Mutations in a nanobody designed against a bacterial adenylyltransferase

The target was the probable nicotinate-nucleotide adenylyltransferase of Carboxydothermus hydrogenoformans.

Target sequence: MAGAKIGIFGGSFNPVHLGHLVLAREAFWQAKLNQVIFIPAKIPPHKKEGVISEQHRFQMLRLALKKYPEFSVSNIEFLRDKPSYTFDTVEELKLLYPHDELYFITGADGLLEITGWYRGEELLKKIPIIAVSRAGVSKEVFLNQVQYLKNRYRAQIIVVEMPEIGISSSLIRQRIREKLPYSHLIPVEVYDYIVANNLYR

Starting nanobody (VHH), numbered sequentially like the target: QVQLQESGGGLVQAGGSLRLSCAASGTTISKYTVGWYRQAPGKERELVAGIKDEDNTGYADSVKSRFTISRDNAKNTVYLQMNSLKPEDTAVYYCAAVDKRTISQFYWGQGTQVTVSS

Modelled complex:
């Protein structure tokens, strides 16, 4: 029996927002995935400035994804004593889902930086990449990077285009601090959770 | 709710065998993908074997062909058969379970010590 095609979407999700959901939906549809797993990162203590707890980020993801049966959230990176590297997380998932096809979903920023990640060159050889084109990186720079990684590392890369969406977690956090409206940038369940827990103030 | 208890660890001579057990309570283990992890002193925890279903298993290169993961649904238990043990297999072994359908939260046992002497 053929395995499922599973997208792996890592990030801080601080908080998760509508831009993340659009990105995951476009990757799901265009790359013909059966499932997307959101993996909130375990953040090193010295890099935790402005990042709320793992438990809050995990719960907000669970709430945001509740009505999407094709999406789920995993706490796999929270299980380590040390901050997780993407390479290690991918290796672990490949052993847990040995007959499934895993795909690593990243945006343009991640694609530009991936060779500098811990064992990033090995990662490029071990897992197909879903590279999502988005605002903030020129199409030329993005596509040149795609070709470079394919030629230099024989990377398997699926290019996904999404609508330009200027929503970021940092924008949302800034609006919360400045007491400006932000509820339209996130799912209502995440908004309710942020308010109920007085987050990002 | 989901509780996992490892057993079967101990002291064994190099070349010997051990069978670890991961017994589940509060749930049916077959709902889960189960992994066996190990952590040697001074090293990071590593996944050595996983089982999603009886014919869907994966192994780390360091243990391939020597370790076999299996599940007994009637006993609600996952096993790790460890053959041809080496001193470098010395570690605390943990089982962990994650719901196959949602792939959401991992549940951990408390660990069992395996010591392989030369």
């Amino acid at each position: 029996m053929a395995g499922a095609k599973i997208g792996i979407f890592g990030g801080s999700f601080n908080p998760v927002h509508l831009g993340h959901l659009v990105l995951a939906r476009e990757a799901f549809w265009q790359a013909k995935l059966n499932q997307v797993i959101f993996i909130p990162a375990k953040i090193p203590p010295h890099k935790k400035e402005g990042v709320i707890s793992e438990q809050h980020r995990f719960q907000m993801l669970r709430l945001a994804l509740k009505k999407y049966p094709e999406f789920s959230v995993s706490n796999i990176e929270f299980l380590r004593d040390k901050p997780s590297y993407t390479f290690d997380t991918v290796e672990e998932l490949k052993l847990l889902y040995p007959h499934d096809e895993l795909y690593f979903i990243t945006g343009a920023d991640g694609l530009l930086e991936i060779t500098g990640w811990y064992r990033g060159e090995e990662l490029l050889k071990k897992i197909p990449i879903i590279a999502v084109s988005r605002a903030g990186v020129s199409k030329e720079v993005f596509l040149n990077q795609v070709q470079y990684l394919k030629n230099r590392y024989r990377a398997q890369i699926i290019v996904v285009e999404m609508p330009e969406i200027g929503i970021s977690s940092s924008l949302i956090r800034q609006r919360i601090r400045e007491k400006l409206p932000y509820s339209h940038l996130i799912p209502v369940e995440v908004y309710d959770y942020i308010v109920a827990n007085n987050l990002y103030r | 709710q989901v509780q996992l208890q490892e057993s079967g660890g101990g002291l064994v001579q190099a070349g010997g065998s051990l069978r670890l057990s991961c017994a589940a309570s509060g749930t049916t283990i077959s709902k889960y993908t189960v992994g066996w992890y190990r952590q040697a002193p001074g090293k990071e925890r590593e996944l050595v074997a996983g089982i999603k279903d009886e014919d869907n298993t994966g192994y780390a290169d360091s243990v391939k062909s020597r370790f076999t993961i299996s599940r007994d649904n009637a006993k609600n238990t996952v096993y790790l058969q460890m053959n041809s043990l080496k001193p470098e297999d010395t570690a605390v072994y943990y089982c962990a379970a994650v719901d196959k359908r949602t792939i959401s939260q991992f549940y951990w046992g408390q660990g069992t010590q395996v010591t392989v002497s030369s």

All structures and effects on binding are computed estimates, presumably reasonable but never measured.

(1) The first candidate carried T33N in CDR1, where the threonine packed against target L96. Predicted engagement of the target waned. The asparagine still touched L96 and added a hydrogen bond to its backbone, while binder S104 formed a backbone hydrogen bond with target V73. A polar amide may suit this leucine less well than threonine, with its methyl group. The starting design remained the current lead.

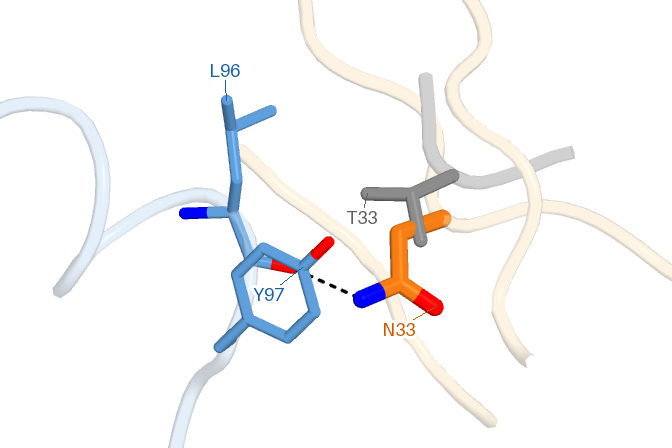
T33N beside target L96 and Y97, with the old side chain gray, the new one orange and target residues blue. In every panel, a dashed line is a polar contact in that particular model; the discussion ignores those that don't recur across predictions.

(2) N56T replaced a CDR2 asparagine that lay against P98 and H99 in a target loop. Predicted binding was essentially preserved. Threonine made the same two contacts, suggesting that either small polar side chain could serve here. The mutation was not carried forward.

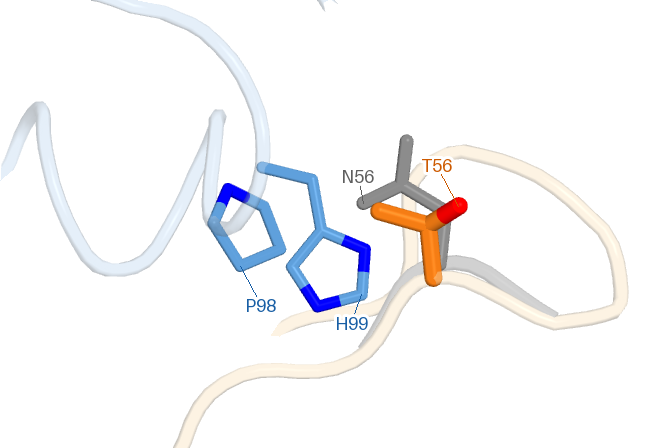
N56T with target P98 and H99.

(3) F106Y added a hydroxyl to a CDR3 phenylalanine that packed against the target's helical residues I76, L79 and L96. The variant was predicted to associate less readily than the current lead. Tyrosine kept I76 and L79 but lost L96, and a new hydrogen bond from binder N56 to target H99 did not compensate. The hydroxyl was probably a poor match for this nonpolar patch.

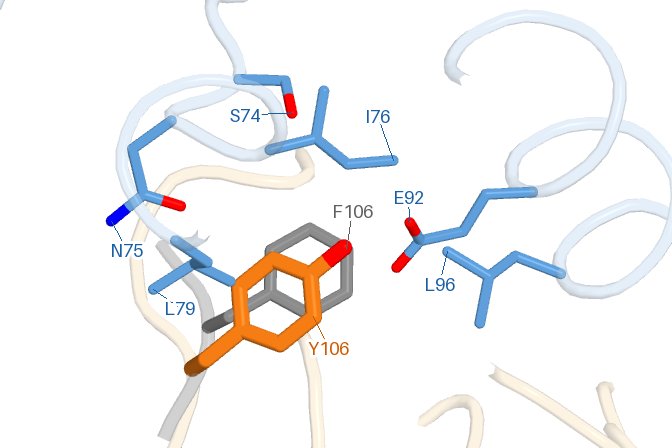
F106Y among target residues including I76, L79 and L96.

(4) T102S removed a methyl group from a CDR3 residue whose backbone hydrogen-bonded to target S72. With this mutation, the modelled complex was tighter. The serine only grazed target S72 and Y97, but neighboring binder I103 shifted its packing from target I37 to L96, and binder E44 bonded to the backbone of target K82. The smaller residue may have let the loop settle more favorably. This candidate became the current lead.

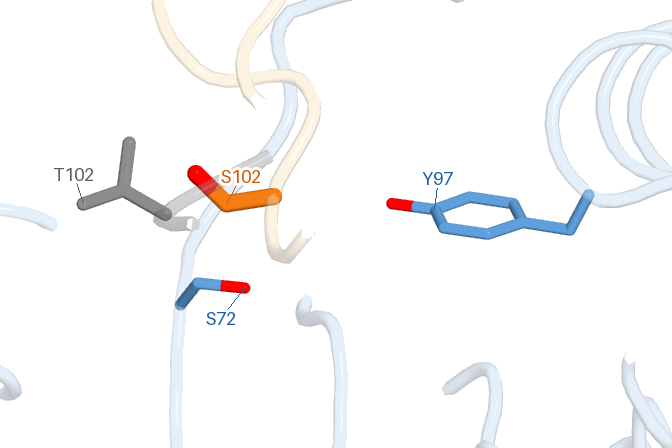
T102S with target S72 and Y97.

(5) T33L placed a larger, wholly nonpolar side chain where the CDR1 threonine met target L96. The predicted change in binding was a large decrease. Leucine packed against target Y97 and no longer against L96. Together with the asparagine result, this suggested that the site favored threonine's compact, branched shape over hydrophobicity alone.

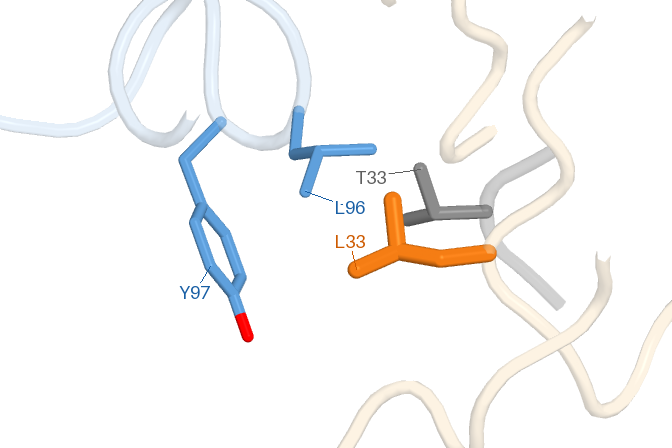
T33L with target L96 and Y97.

(6) T33D put a negative charge at the same position, next to target L96. Predicted engagement fell sharply. The variant could not be placed on the target with confidence, so its contacts were unknown. Burying a carboxylate against a leucine would be costly, which is one plausible explanation, and threonine was retained.

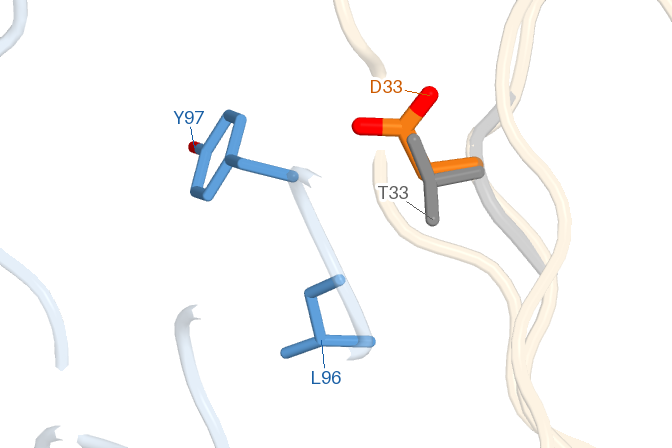
T33D, laid onto the earlier design's pose, with target L96 and Y97.

(7) I103Y altered a CDR3 isoleucine that packed against target I76, L96 and Y97 and made a backbone hydrogen bond to S74. Predicted binding was greatly diminished. Tyrosine kept Y97 but otherwise lay against target I6, Q35 and I37, giving up I76, L96 and the S74 bond. Binder E44 and R101 also lost hydrogen bonds, although others formed along CDR3. The ring appeared too bulky for the site that isoleucine had occupied.

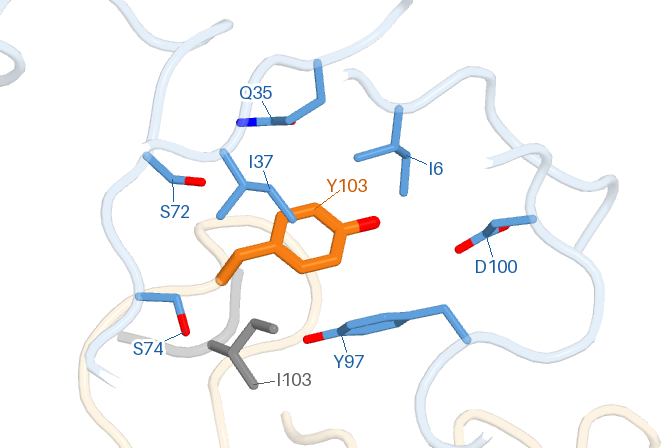
I103Y among target residues including I6, Q35, I37, S74 and Y97.

(8) N56R changed the CDR2 asparagine, which in the current lead touched target P98 and H99 and hydrogen-bonded to the H99 backbone. The variant was predicted to associate more readily. Arginine stayed against H99, formed a salt bridge with target D100 and bonded to the backbone of target A2, while binder K52 gained packing on P98. Its length and positive charge probably supplied what asparagine and threonine could not. N56R joined T102S in the current lead.

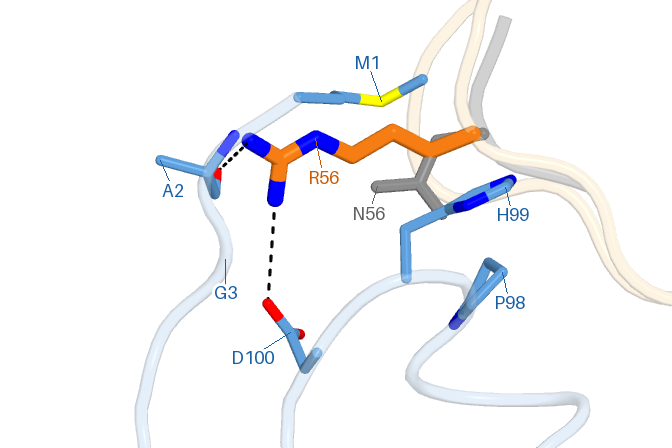
N56R with target M1, A2, G3, P98, H99 and D100.

(9) S102F installed an aromatic ring at the CDR3 serine, which made only glancing contact with target I37, S72, V73, S74 and Y97. The modelled complex was far weaker. Phenylalanine packed against target Q35, F71 and S72, but binder R101 lost its hydrogen bonds to target P69 and Y97, and binder I103 lost L96. The ring's own contacts seemed to come at its neighbors' expense, consistent with a preference for a small residue here.

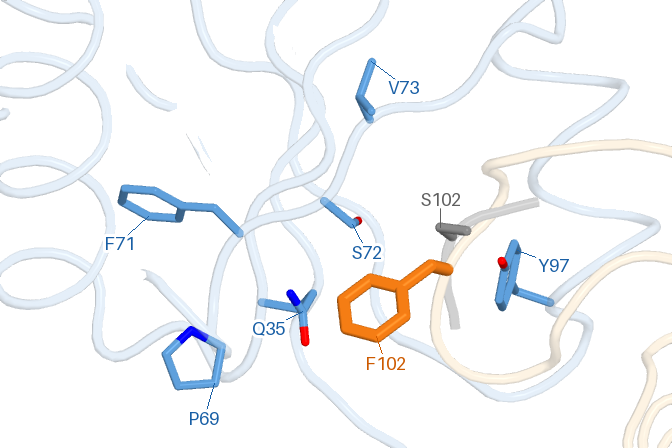
S102F among target residues including Q35, F71 and S72.

(10) I103L moved the branch point of the CDR3 side chain that packed against target L96 and Y97, at a residue whose backbone bonded to S74. The predicted change in binding was an increase. Leucine kept all three contacts. In the framework, binder D61 gained a salt bridge with target K126 but also approached the like-charged E91. The contacts did not clearly explain the gain, though leucine may have fitted the site better. I103L was added to the current lead.

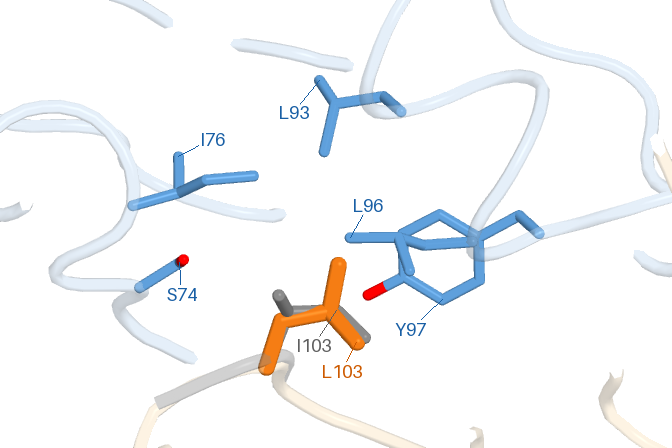
I103L with target S74, I76, L93, L96 and Y97.

(11) L103V shortened that leucine, which lay against target L96 and Y97. Predicted engagement of the target waned. Valine kept the S74 backbone bond and Y97 and touched target I76 and L93, but it lost L96. Binder D61 also moved out of contact with target K126 and E91. Valine was probably too short to fill the space as leucine had.

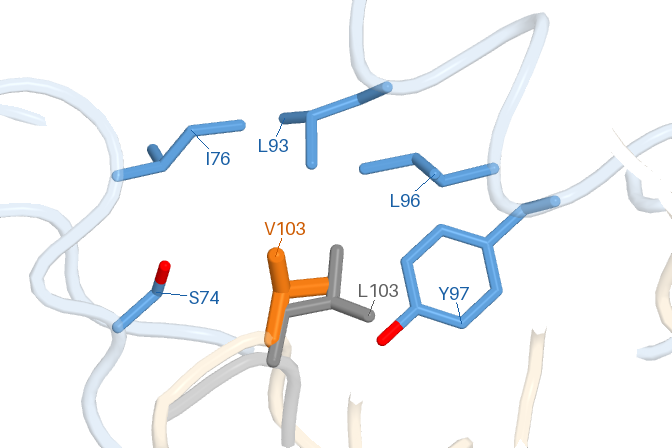
L103V with target S74, I76, L93, L96 and Y97.

(12) R101L replaced a CDR3 arginine whose backbone hydrogen-bonded to target Q35 and Y97 and whose side chain bonded to Q35 and the backbone of P69. Predicted binding was diminished. Leucine kept the bonds made through its backbone and added one to target S72, but its side chain could form none. The loss of arginine's polar tip was the likely cause, although the binder's D61 salt bridge also disappeared.

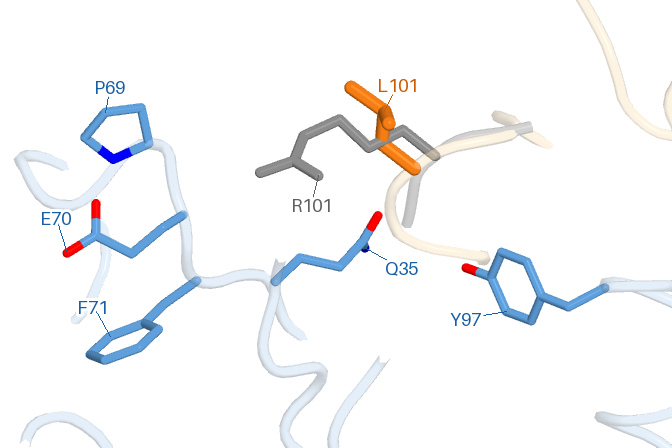
R101L with target Q35, P69, E70, F71 and Y97.

(13) K100H changed a CDR3 lysine that only brushed target Y97. The variant was predicted to associate far less readily than the current lead. Histidine packed against Y97, and binder D61 lost its contacts with target K126 and E91. These changes did not readily account for so large a drop; the lysine may have mattered for loop shape or overall charge.

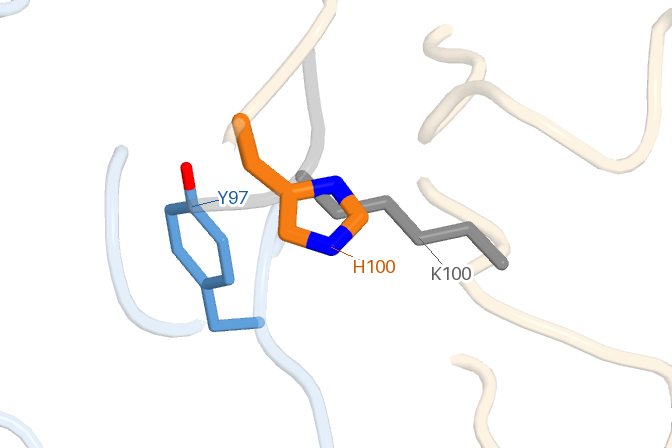
K100H beside target Y97, with the old binder laid onto the new pose.

(14) R101Q put a neutral polar residue in place of the arginine that bonded to target Q35, P69 and Y97. The modelled complex was weaker. Glutamine retained only the bond from its backbone to Q35. The backbone of binder K100 now bonded to target Y97, and the D61 salt bridge was absent. As with leucine, the replacement apparently lacked the reach or charge to reproduce arginine's side-chain bonds.

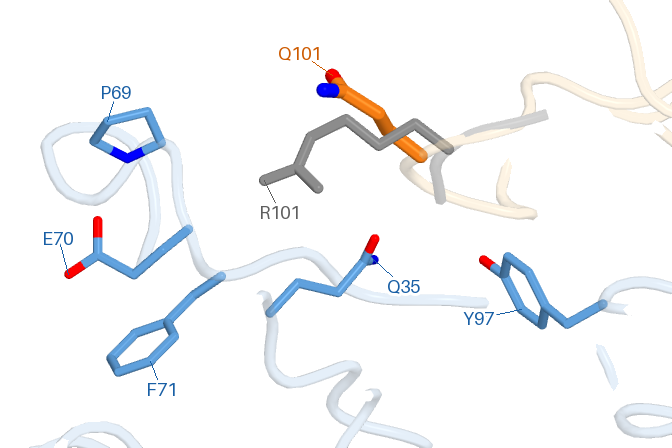
R101Q with target Q35, P69, E70, F71 and Y97.

(15) F106V removed the CDR3 ring that covered target I76, L79 and L96. The predicted change in binding was a large decrease. Valine made only marginal contact with target N75 and L79, and the binder's D61 salt bridge was again lost. Together with the tyrosine result, this suggested that the patch needed a side chain both large and nonpolar.

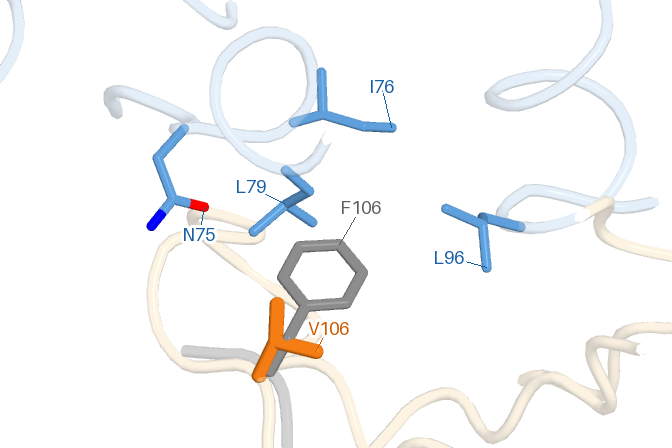
F106V with target N75, I76, L79 and L96.

(16) K52G deleted a CDR2 side chain that packed against target P98 and formed a salt bridge with target D100. Predicted engagement dropped steeply. Glycine made no persistent contact, and binder R101 and D61 lost their links to target P69 and K126, respectively. Removing both the charge pair and the packing probably loosened the hold on this target loop, and glycine may also have made CDR2 more flexible.

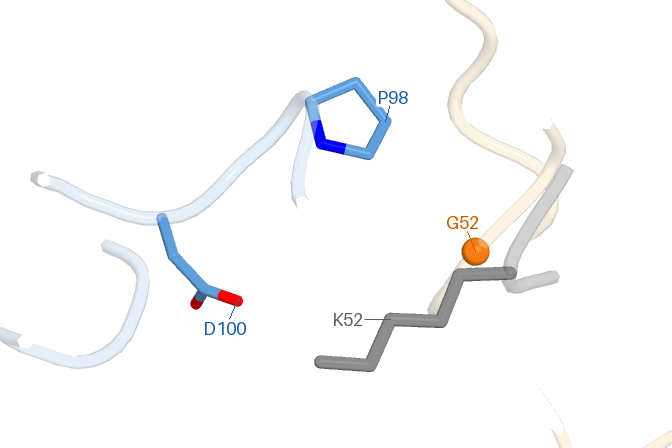
K52G with target P98 and D100.

(17) L103F put an aromatic ring in place of the CDR3 leucine that contacted target S74, L96 and Y97. Predicted binding was greatly diminished. Phenylalanine packed against target I37 and Y97, losing L96 and the S74 bond, and binder K52 and D61 also lost contacts. Because tyrosine had shifted in much the same way, the bulk of the ring was a likelier cause than tyrosine's hydroxyl.

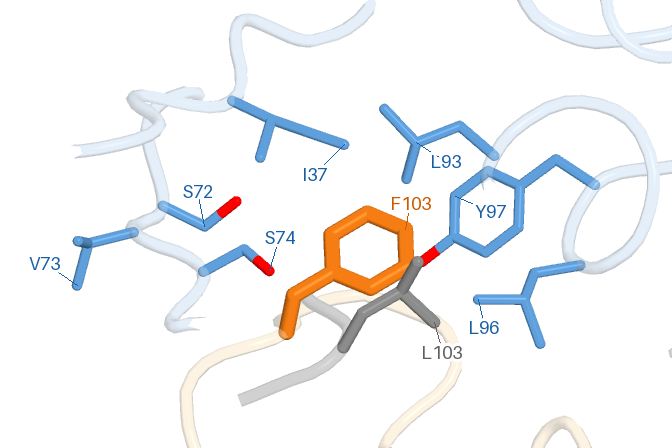
L103F among target residues including I37, S74, L96 and Y97.

(18) R101D reversed the charge of the CDR3 arginine that bonded to target Q35, P69 and Y97. The variant was predicted to associate far less readily than the current lead. Aspartate kept only the bond from its backbone to Q35, as glutamine had, and binder K100 again bonded to Y97. The larger penalty may have reflected a carboxylate placed near the backbone carbonyl of target P69 and the acidic E70.

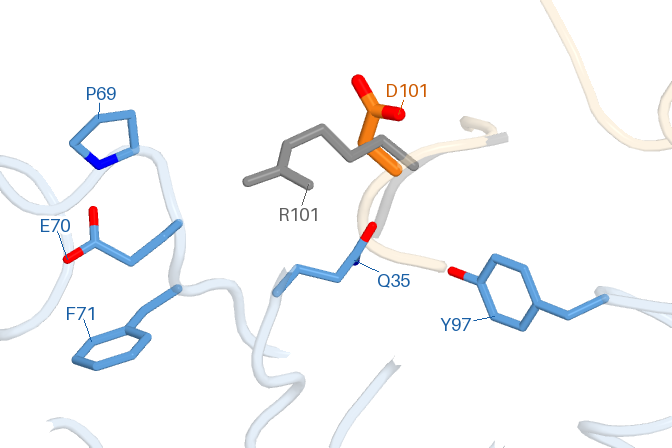
R101D with target Q35, P69, E70, F71 and Y97.

The best design overall was candidate 10, which combined T102S, N56R and I103L. Its interface was modelled with confidence, and it was predicted to bind far better than the starting nanobody.

Final sequence: QVQLQESGGGLVQAGGSLRLSCAASGTTISKYTVGWYRQAPGKERELVAGIKDEDRTGYADSVKSRFTISRDNAKNTVYLQMNSLKPEDTAVYYCAAVDKRSLSQFYWGQGTQVTVSS

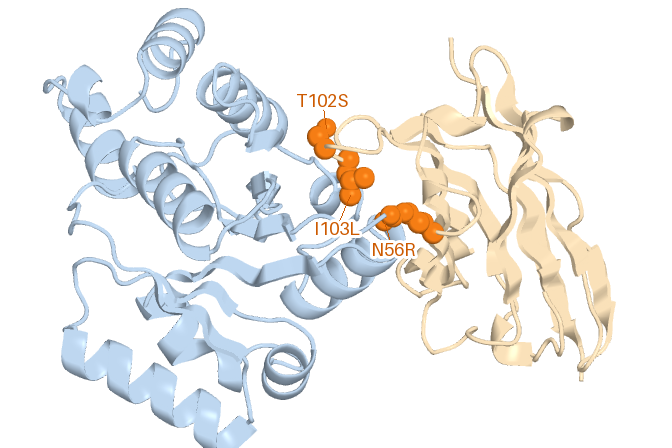
The final complex, with the target pale blue, the binder pale orange and the side chains that differ from the start as orange spheres.

The predictions favored a binder that covered the target's nonpolar surface at I76, L79, L96 and Y97 with closely fitting side chains: threonine at binder position 33, leucine at 103 and phenylalanine at 106. Every substitution at these positions that lost contact with target L96 fared worse. Binder position 102 did best with a small serine, which presumably left its neighbors room. Framework Y37 and L47 also contacted the target helix around E92, but they were never varied.

Around this core, the predictions favored long, positively charged residues. Binder K52 paired with target D100, and binder R101 bonded to target Q35 and P69. Arginine was preferred at binder position 56, although its partners varied between models, and in the final complex it bonded to the backbone of target M1. Lysine was preferred to histidine at binder position 100 for reasons that remained unclear. The predictions disfavored aromatic rings at 102 and 103, valine at 103 and 106, a hydroxyl on the ring at 106, asparagine or leucine at 33, aspartate at 33 and 101, and loss of the basic side chains at 52 and 101.